# Nanobody mutations against VirB7

The target was the bacterial type IV secretion system putative lipoprotein VirB7.

Target sequence: MKKRYLIITVLILLLSGCNKVTKENYDKIESGMSYNEVVEVLGKPKGCSETLGISNCEWKNDDAMIAITFISNQVTIAVAHGLK

Starting nanobody, numbered sequentially: QVQLVESGGGSVQAGGSLRLSCAASGTLSNYFAVGWFRQAPGKEREGVAALHPKYGLTYYADSVKGRFTVSLDNAKNTVYLQMNSLKPEDTALYYCAAIRIVVSDSGPLNLEYYWGQGTQVTVSA

Modelled complex:
Amino acid sequence: MKKRYLIITVLILLLSGCNKVTKENYDKIESGMSYNEVVEVLGKPKGCSETLGISNCEWKNDDAMIAITFISNQVTIAVAHGLK
Amino acid sequence: QVQLVESGGGSVQAGGSLRLSCAASGTLSNYFAVGWFRQAPGKEREGVAALHPKYGLTYYADSVKGRFTVSLDNAKNTVYLQMNSLKPEDTALYYCAAIRIVVSDSGPLNLEYYWGQGTQVTVSA
């Protein structure tokens, strides 16, 4: 019982802390960061489109969005809407 | 809105070289990307090479790396594609493109394309 409750409690807390589309995390995104470095901060994007070495990726939850453009695996432009 | 006019296409034997030019009606260094696409008969259009003027970065498709060089002359508002060691599979209609990145008030970043009319490159064996 105690071990099962601890596991359930930890899982619930991890799920509650999984919102990575936040102002705090957006502020960690810097020009020149790689895609993998961004994923370590923001998690996997909702999706990306690619052309001419440009990768345009979006992270989104119900109320907020971060969009990042990579050129040759380097952050060049980052914008956000609805961050808390 | 920039207008783009390609030139320099033509026919050449395999192993030969061509230089494509794309003259613009205005400044290209303000665009997010300037570059070249191509489309062979029965195939989808593919990106070939690009410059990203603000960032000093270039892109080349794997199929053209080491053979093609993209460059921009800001004084002439002209982007070039130097094509060396041409192969029959390089035969295509080559399009110049200028790309803006657009931020909407409530949406993600989008790419806006301005296209030239294209110039034909034909490479014979």
């Amino acid at each position: 019982m105690k071990k099962r409750y601890l596991i359930i409690t930890v899982l619930i807390l991890l799920l509650s802390g999984c919102n990575k589309v936040t102002k705090e995390n957006y502020d960690k995104i810097e020009s020149g960061m790689s895609y993998n470095e961004v994923v370590e901060v923001l998690g996997k994007p909702k999706g990306c489109s690619e052309t001419l070495g440009i990768s345009n990726c979006e992270w989104k939850n119900d109320d907020a969005m971060i969009a990042i453009t990579f050129i040759s695996n380097q952050v060049t432009i980052a914008v956000a809407h609805g961050l808390k | 809105q920039v207008q783009l006019v390609e030139s320099g296409g033509g026919s050449v034997q395999a192993g030969g070289s061509l230089r494509l030019s794309c003259a613009a009606s205005g400044t290209l260094s303000n665009y997010f990307a300037v570059g070249w696409f191509r489309q062979a008969p029965g195939k989808e259009r593919e990106g070939v090479a690009a410059l990203h003027p603000k960032y000093g970065l270039t892109y080349y498709a794997d199929s053209v790396k080491g053979r093609f060089t993209v460059s921009l002359d800001n004084a002439k508002n002209t982007v070039y594609l130097q094509m060396n060691s041409l192969k029959p599979e390089d035969t295509a209609l080559y399009y110049c493109a200028a790309i803006r990145i657009v931020v909407s008030d409530s949406g993600p970043l989008n790419l806006e394309y301005y296209w030239g009319q294209g110039t034909q490159v034909t490479v014979s064996a």

Every structure and binding outcome here came from prediction, and nothing was measured.

## Round 1: L109→M

Consider L109→M in CDR3, which left predicted binding about the same and was not kept. Leucine had rested against target A67, I68, I77 and V79, with a backbone hydrogen bond to N56. Methionine lost N56 and V79 but reached T69, so a flexible hydrophobic chain seemed an adequate substitute on these strands.

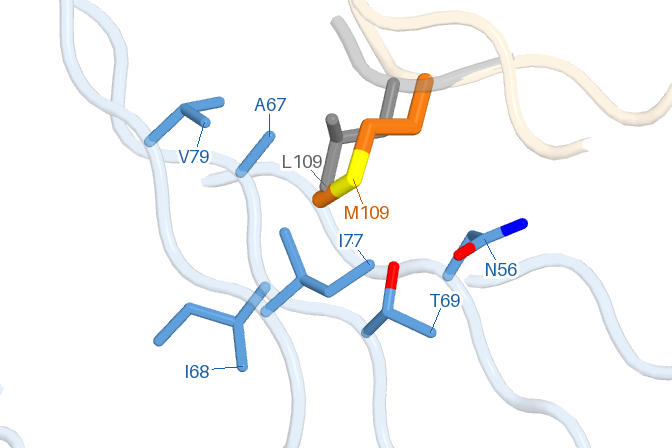
L109→M beside target N56, A67, I68, T69, I77 and V79, with the old side chain gray, the new one orange and target residues blue. Here and below, any dashes link polar atoms that lie close in one sampled model; the description keeps to bonds found in a majority of the models.

## Round 2: Y59→I and I101→V

Predicted binding by the Y59→I, I101→V variant fell far behind that of the starting design, and the pair was dropped. Y59 in CDR2 had covered target loop residues L52 and G53, while I101 in CDR3 had met target T69 and I77. The variant could not be placed reliably on the target, leaving no new contacts to interpret and neither mutation individually to blame.

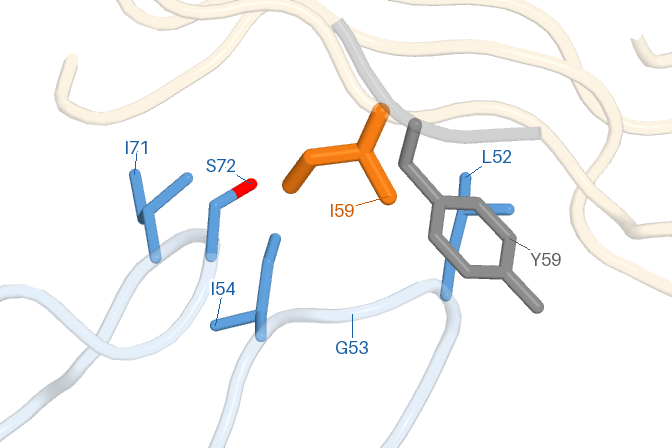
Y59→I with target L52, G53, I54, I71 and S72.

## Round 3: A50→G and Y59→F

For the A50→G, Y59→F variant, computed affinity held steady, so the starting design stayed. Glycine gave up most of alanine's contact with target L52, while phenylalanine covered L52 and G53 as tyrosine had, suggesting that the hydroxyl was dispensable. Elsewhere, binder Y113 gained a hydrogen bond to target T51 and binder L111 left target I54, changes that may have offset each other.

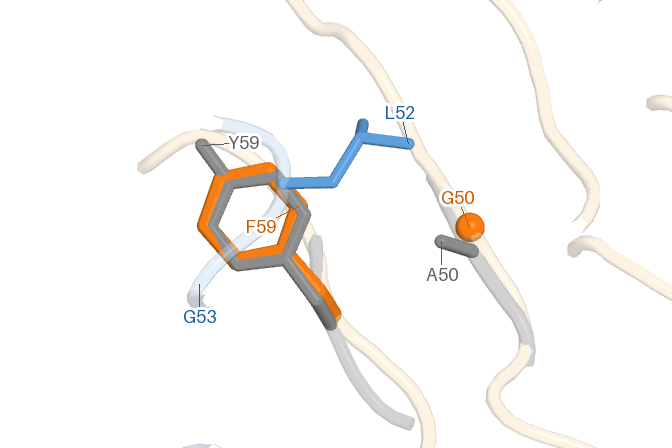
A50→G and Y59→F with target L52 and G53.

## Round 4: I101→Q and D105→N

The predicted outcome for I101→Q with D105→N, compared with the starting design, was a loss, and neither was kept. Glutamine retained target I77 but lost T69, and residue 105 lost its backbone hydrogen bond to target H81. Binder L109 also came away from target A67 and I68, although binder Y55 gained I77. A polar amide may have unsettled the hydrophobic packing of CDR3, but the two mutations were not separated.

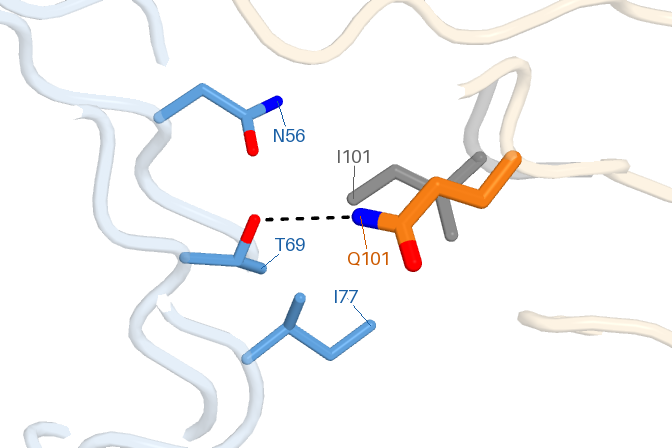
I101→Q with target N56, T69 and I77.

## Round 5: I101→H

Taken alone, I101→H worsened modelled binding and was discarded. Histidine stayed against target I77 and replaced the packing on T69 with a hydrogen bond, while binder L109 lost its contact with I77. The new bond apparently did not repay the lost nonpolar contact, in line with the glutamine result.

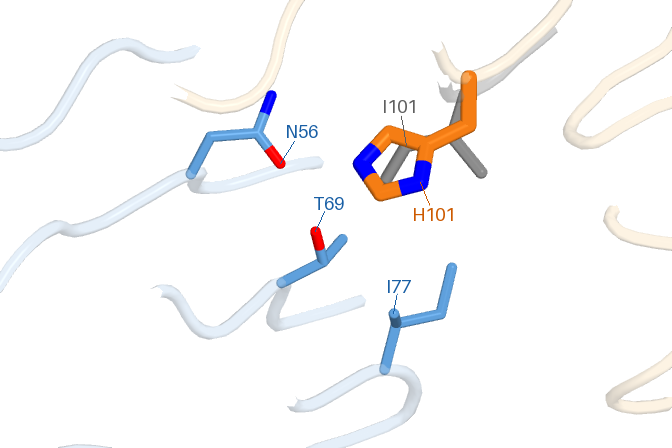
I101→H with target N56, T69 and I77.

## Round 6: Y55→Q and L109→Y

Predicted binding by the Y55→Q, L109→Y variant trailed the starting design by a wide margin, and both mutations were rejected. Binder Y55 had lain against target I71 and T76, and L109 against the patch around target A67 and I77. No dependable bound structure emerged. Either removing a ring at 55 or crowding one in at 109 could have been responsible.

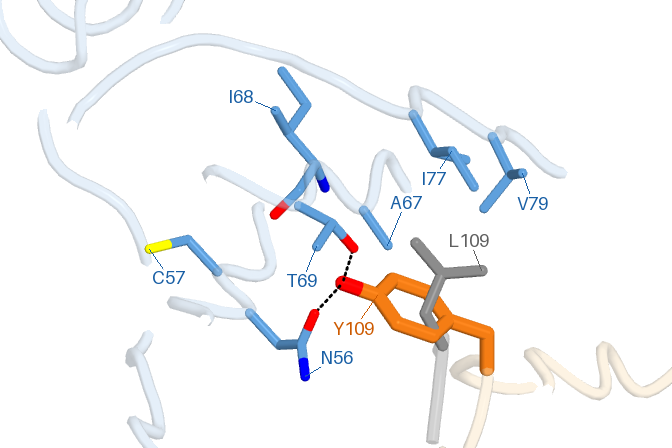
L109→Y with target N56, A67, I68, T69, I77 and V79.

## Round 7: F32→H

For the F32→H variant in CDR1, expected affinity was about unchanged, and phenylalanine stayed. Its ring had contacted target I54, T69, I71 and I77, whereas histidine only grazed I71 and I77. Binder L111 also lost target I54. The contacts did not explain why so much packing could go at no evident cost.

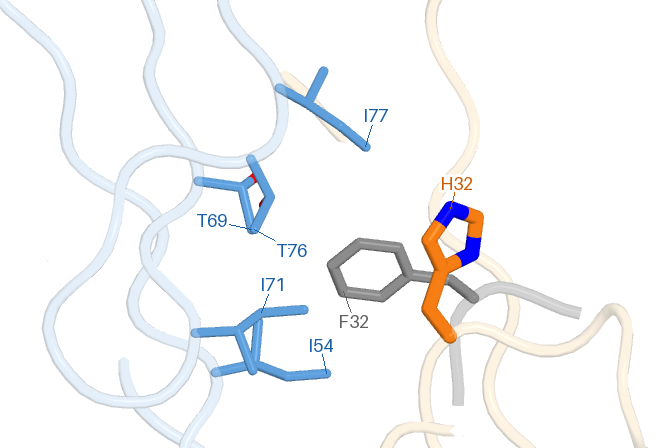
F32→H with target I54, T69, I71, T76 and I77.

## Round 8: H52→F

Against the starting design, the computed outcome for H52→F in CDR2 was a gain, making this the best design so far. Both rings sat against target I54 and I71, but phenylalanine probably suited the two isoleucines better because it has no polar nitrogens to bury. A backbone hydrogen bond also appeared between binder S106 and target H81.

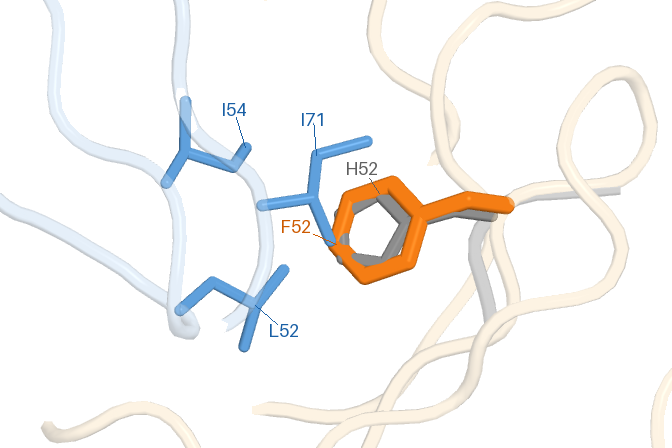
H52→F with target L52, I54 and I71.

## Round 9: A50→D and S106→D

Consider A50→D with S106→D, which weakened predicted binding relative to the H52→F design and was not carried forward. D50 still pressed against target L52, while D106 lost the backbone hydrogen bond to target H81. Placing a carboxylate against leucine was a plausible cost, since the charge must shed water without gaining a partner, though either mutation could have contributed.

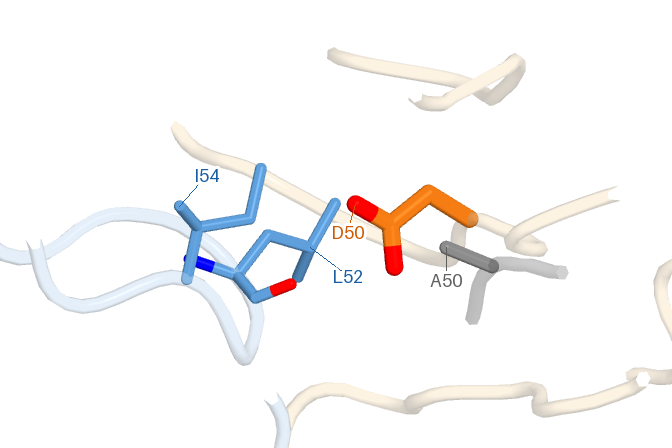
A50→D with target L52 and I54.

## Round 10: I99→T

Modelled binding by the I99→T variant fell short of the best design so far, so isoleucine remained. This CDR3 residue had only brushed target L52, and threonine made no lasting contact. However, binder I101 lost target T69, and binder S106 lost its bond to target H81. I99 may therefore have helped hold the loop in shape.

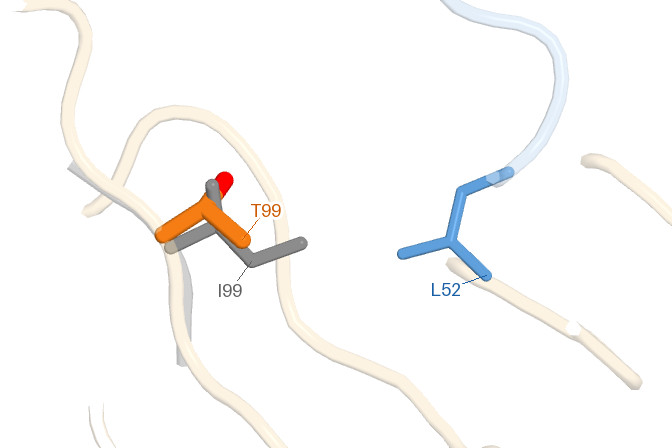
I99→T with target L52.

## Round 11: P108→G

For the P108→G variant, predicted affinity improved, and the mutation joined H52→F in the best design so far. Proline and glycine both only skimmed target E58, M65 and A67. Contacts were actually lost, between binder V103, S106 and L109 and target V79, H81 and T69, respectively. Glycine may have let CDR3 adopt a less strained backbone, but the contacts did not account for the gain.

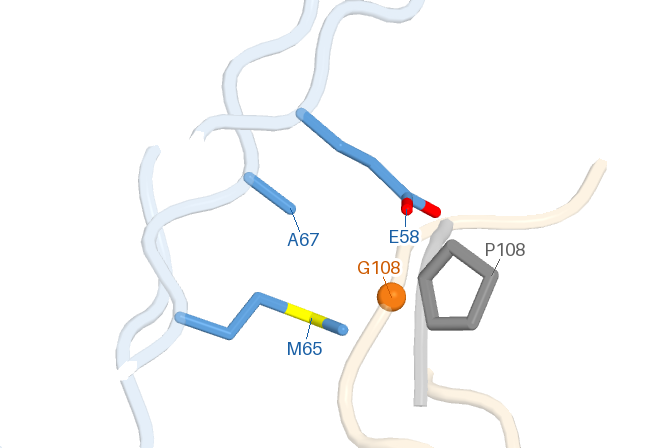
P108→G with target E58, M65 and A67.

## Round 12: L109→T

The modelled outcome for L109→T, set against the best design so far, was a loss, and leucine was retained. It had packed against target A67, I68, I77 and V79, whereas threonine made only glancing contact with N56, A67, T69 and V79. Binder V103 regained target V79 without rescuing the variant. Unlike methionine, threonine was probably too short and polar to cover this patch.

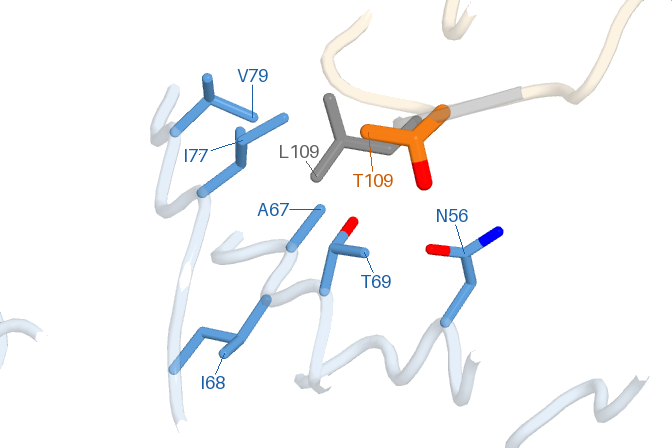
L109→T with target N56, A67, I68, T69, I77 and V79.

## Round 13: F32→W and F52→I

Together, F32→W and F52→I sharply worsened predicted binding and were dropped. The two phenylalanines had shared target I54 and I71, with F32 also reaching T69 and I77. The variant had no trustworthy placement on the target. Enlarging one ring while removing its neighbor may have spoiled their joint fit.

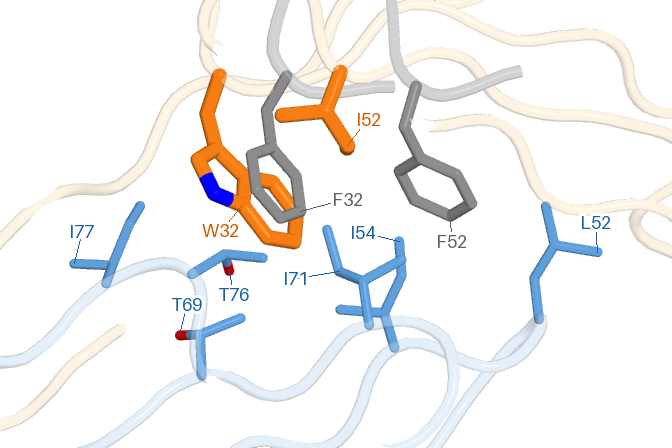
F32→W and F52→I with target L52, I54, T69, I71, T76 and I77.

## Round 14: D105→P

Computed binding by the D105→P variant resembled that of the best design so far, which stayed as it was. By this stage binder D105 had no persistent target contact, and proline made none either. Neither the charge nor the added rigidity seemed to matter much here.

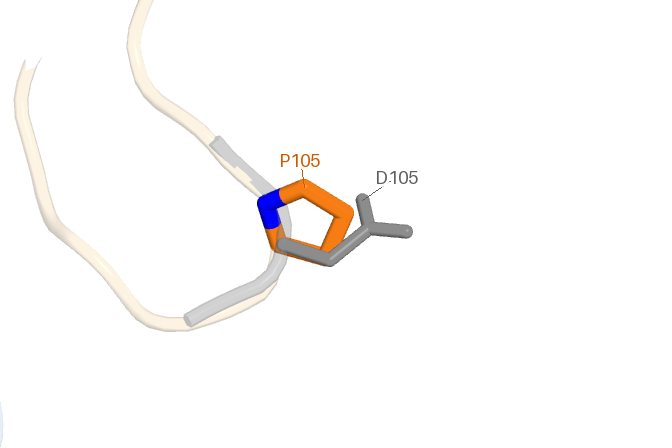
D105→P, with no target residue close enough to be drawn.

## Round 15: Y59→P

For the Y59→P variant, predicted affinity declined steeply, and tyrosine was kept. Proline still contacted target L52 and G53, so the contact partners alone did not explain the drop. Proline lacks both a broad aromatic face and a backbone NH, and it may have covered the target loop poorly or distorted the binder's own strand.

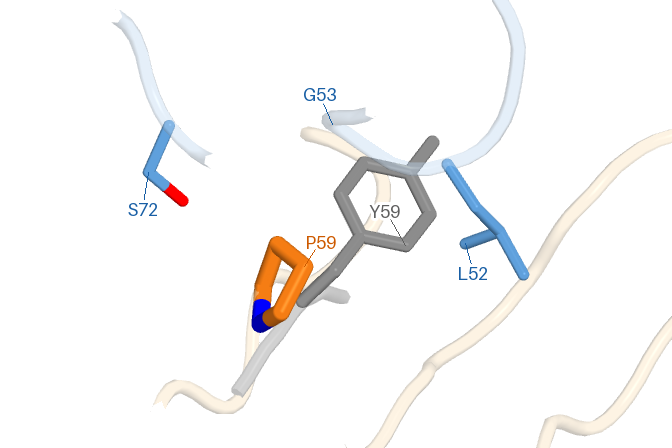
Y59→P with target L52, G53 and S72.

## Round 16: I101→V and N110→D

The predicted outcome for I101→V with N110→D was a gain over the best design so far, and both were carried forward. Valine kept target I77 and gave up T69, remaining nonpolar where glutamine and histidine had not. D110 lightly touched target N56, whereas N110 had had no steady partner. These small changes did not clearly explain the gain or show which mutation produced it. Valine's presence here did suggest Y59→I as the likelier problem in round 2, although the background differed.

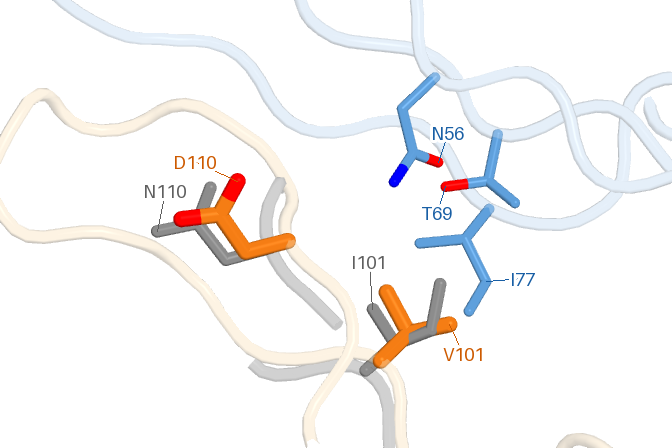
I101→V and N110→D with target N56, T69 and I77.

## Round 17: S29→A

Consider S29→A in CDR1, which left expected binding essentially alone and was not adopted. Neither serine nor alanine held a contact with the target, so removing the hydroxyl presumably changed little at the interface.

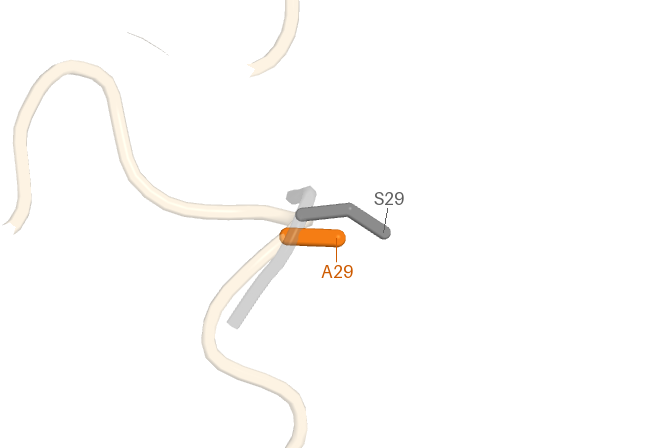
S29→A, with no target residue near enough to show.

## Round 18: D105→P

Predicted binding by the D105→P variant, now alongside V101 and D110, was similar to that of the best design so far, and aspartate stayed. Again neither residue engaged the target steadily, supporting the view that this binder position was tolerant.

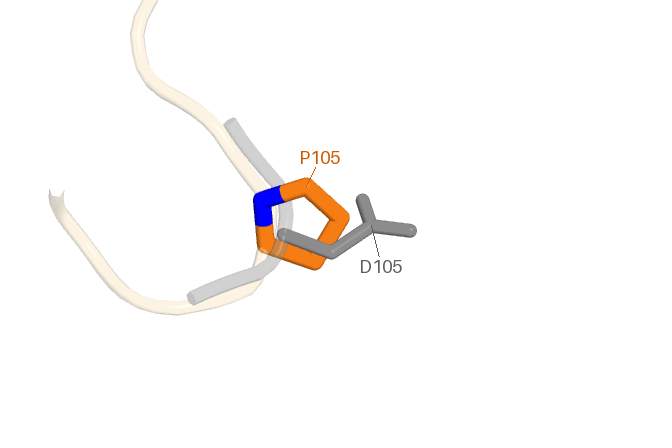
D105→P, with no target residue within drawing range.

## Round 19: L109→A and L111→Q

For the L109→A, L111→Q variant, computed affinity dropped heavily, and the pair was rejected. L109 had spanned target A67, I68, T69, I77 and V79, with a backbone hydrogen bond to N56, but alanine scarcely reached A67 and V79. Glutamine exchanged L111's packing on target I54 for faint contacts with T51, I54 and N56. Binder V103 picked up target V79, apparently too little to replace the leucines, whose separate shares were unresolved.

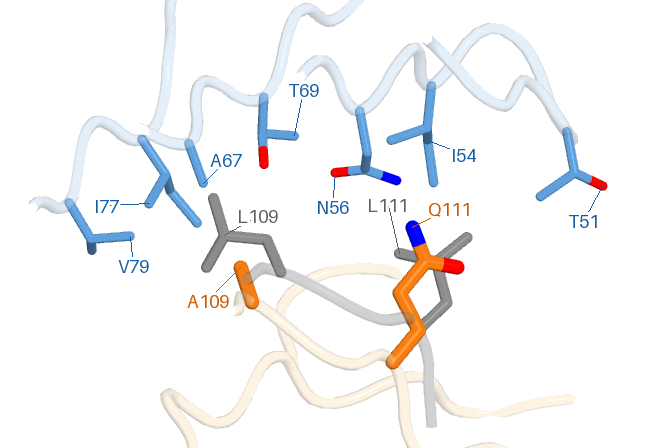
L109→A and L111→Q with target T51, I54, N56, A67, T69, I77 and V79.

## The final design

The best design overall came from round 16 and carried H52→F, I101→V, P108→G and N110→D. Its predicted binding was far better than that of the starting nanobody, and its interface was modelled with confidence.

Final sequence: QVQLVESGGGSVQAGGSLRLSCAASGTLSNYFAVGWFRQAPGKEREGVAALFPKYGLTYYADSVKGRFTVSLDNAKNTVYLQMNSLKPEDTALYYCAAIRVVVSDSGGLDLEYYWGQGTQVTVSA

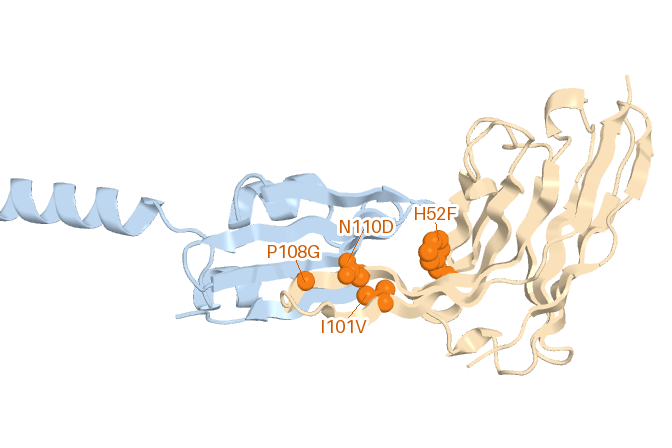
The final complex, with the target pale blue, the binder pale orange and side chains that differ from the start as orange spheres.

## What this target wants from a binder

The predictions favored nonpolar coverage of the target's strands and adjoining loop. Binder F32, F52, Y55 and L57 gathered around target I71, with F32, F52 and L111 covering target I54. Phenylalanine did better than histidine at binder position 52, although position 32 tolerated histidine. Binder F37, A50 and Y59 surrounded target L52, where the results favored a small uncharged residue at 50 and an aromatic ring at 59.

In CDR3, the predictions favored leucine or methionine at 109 over target A67, I68 and I77, an aliphatic residue at 101 against target I77, isoleucine at 99 and glycine at 108. V101 and D110 were favored as a pair. The final hydrogen bonds involved the backbone, linking binder G107 to target H81 and binder L109 to target N56, while binder positions 29 and 105 accepted the mutations tried.

The predictions argued against proline at 59, threonine at 99 or 109, and histidine at 101. Paired mutations gave less specific warnings against a charge at 50, isoleucine at 52 or 59, glutamine at 55, 101 or 111, tryptophan at 32, and alanine or tyrosine at 109.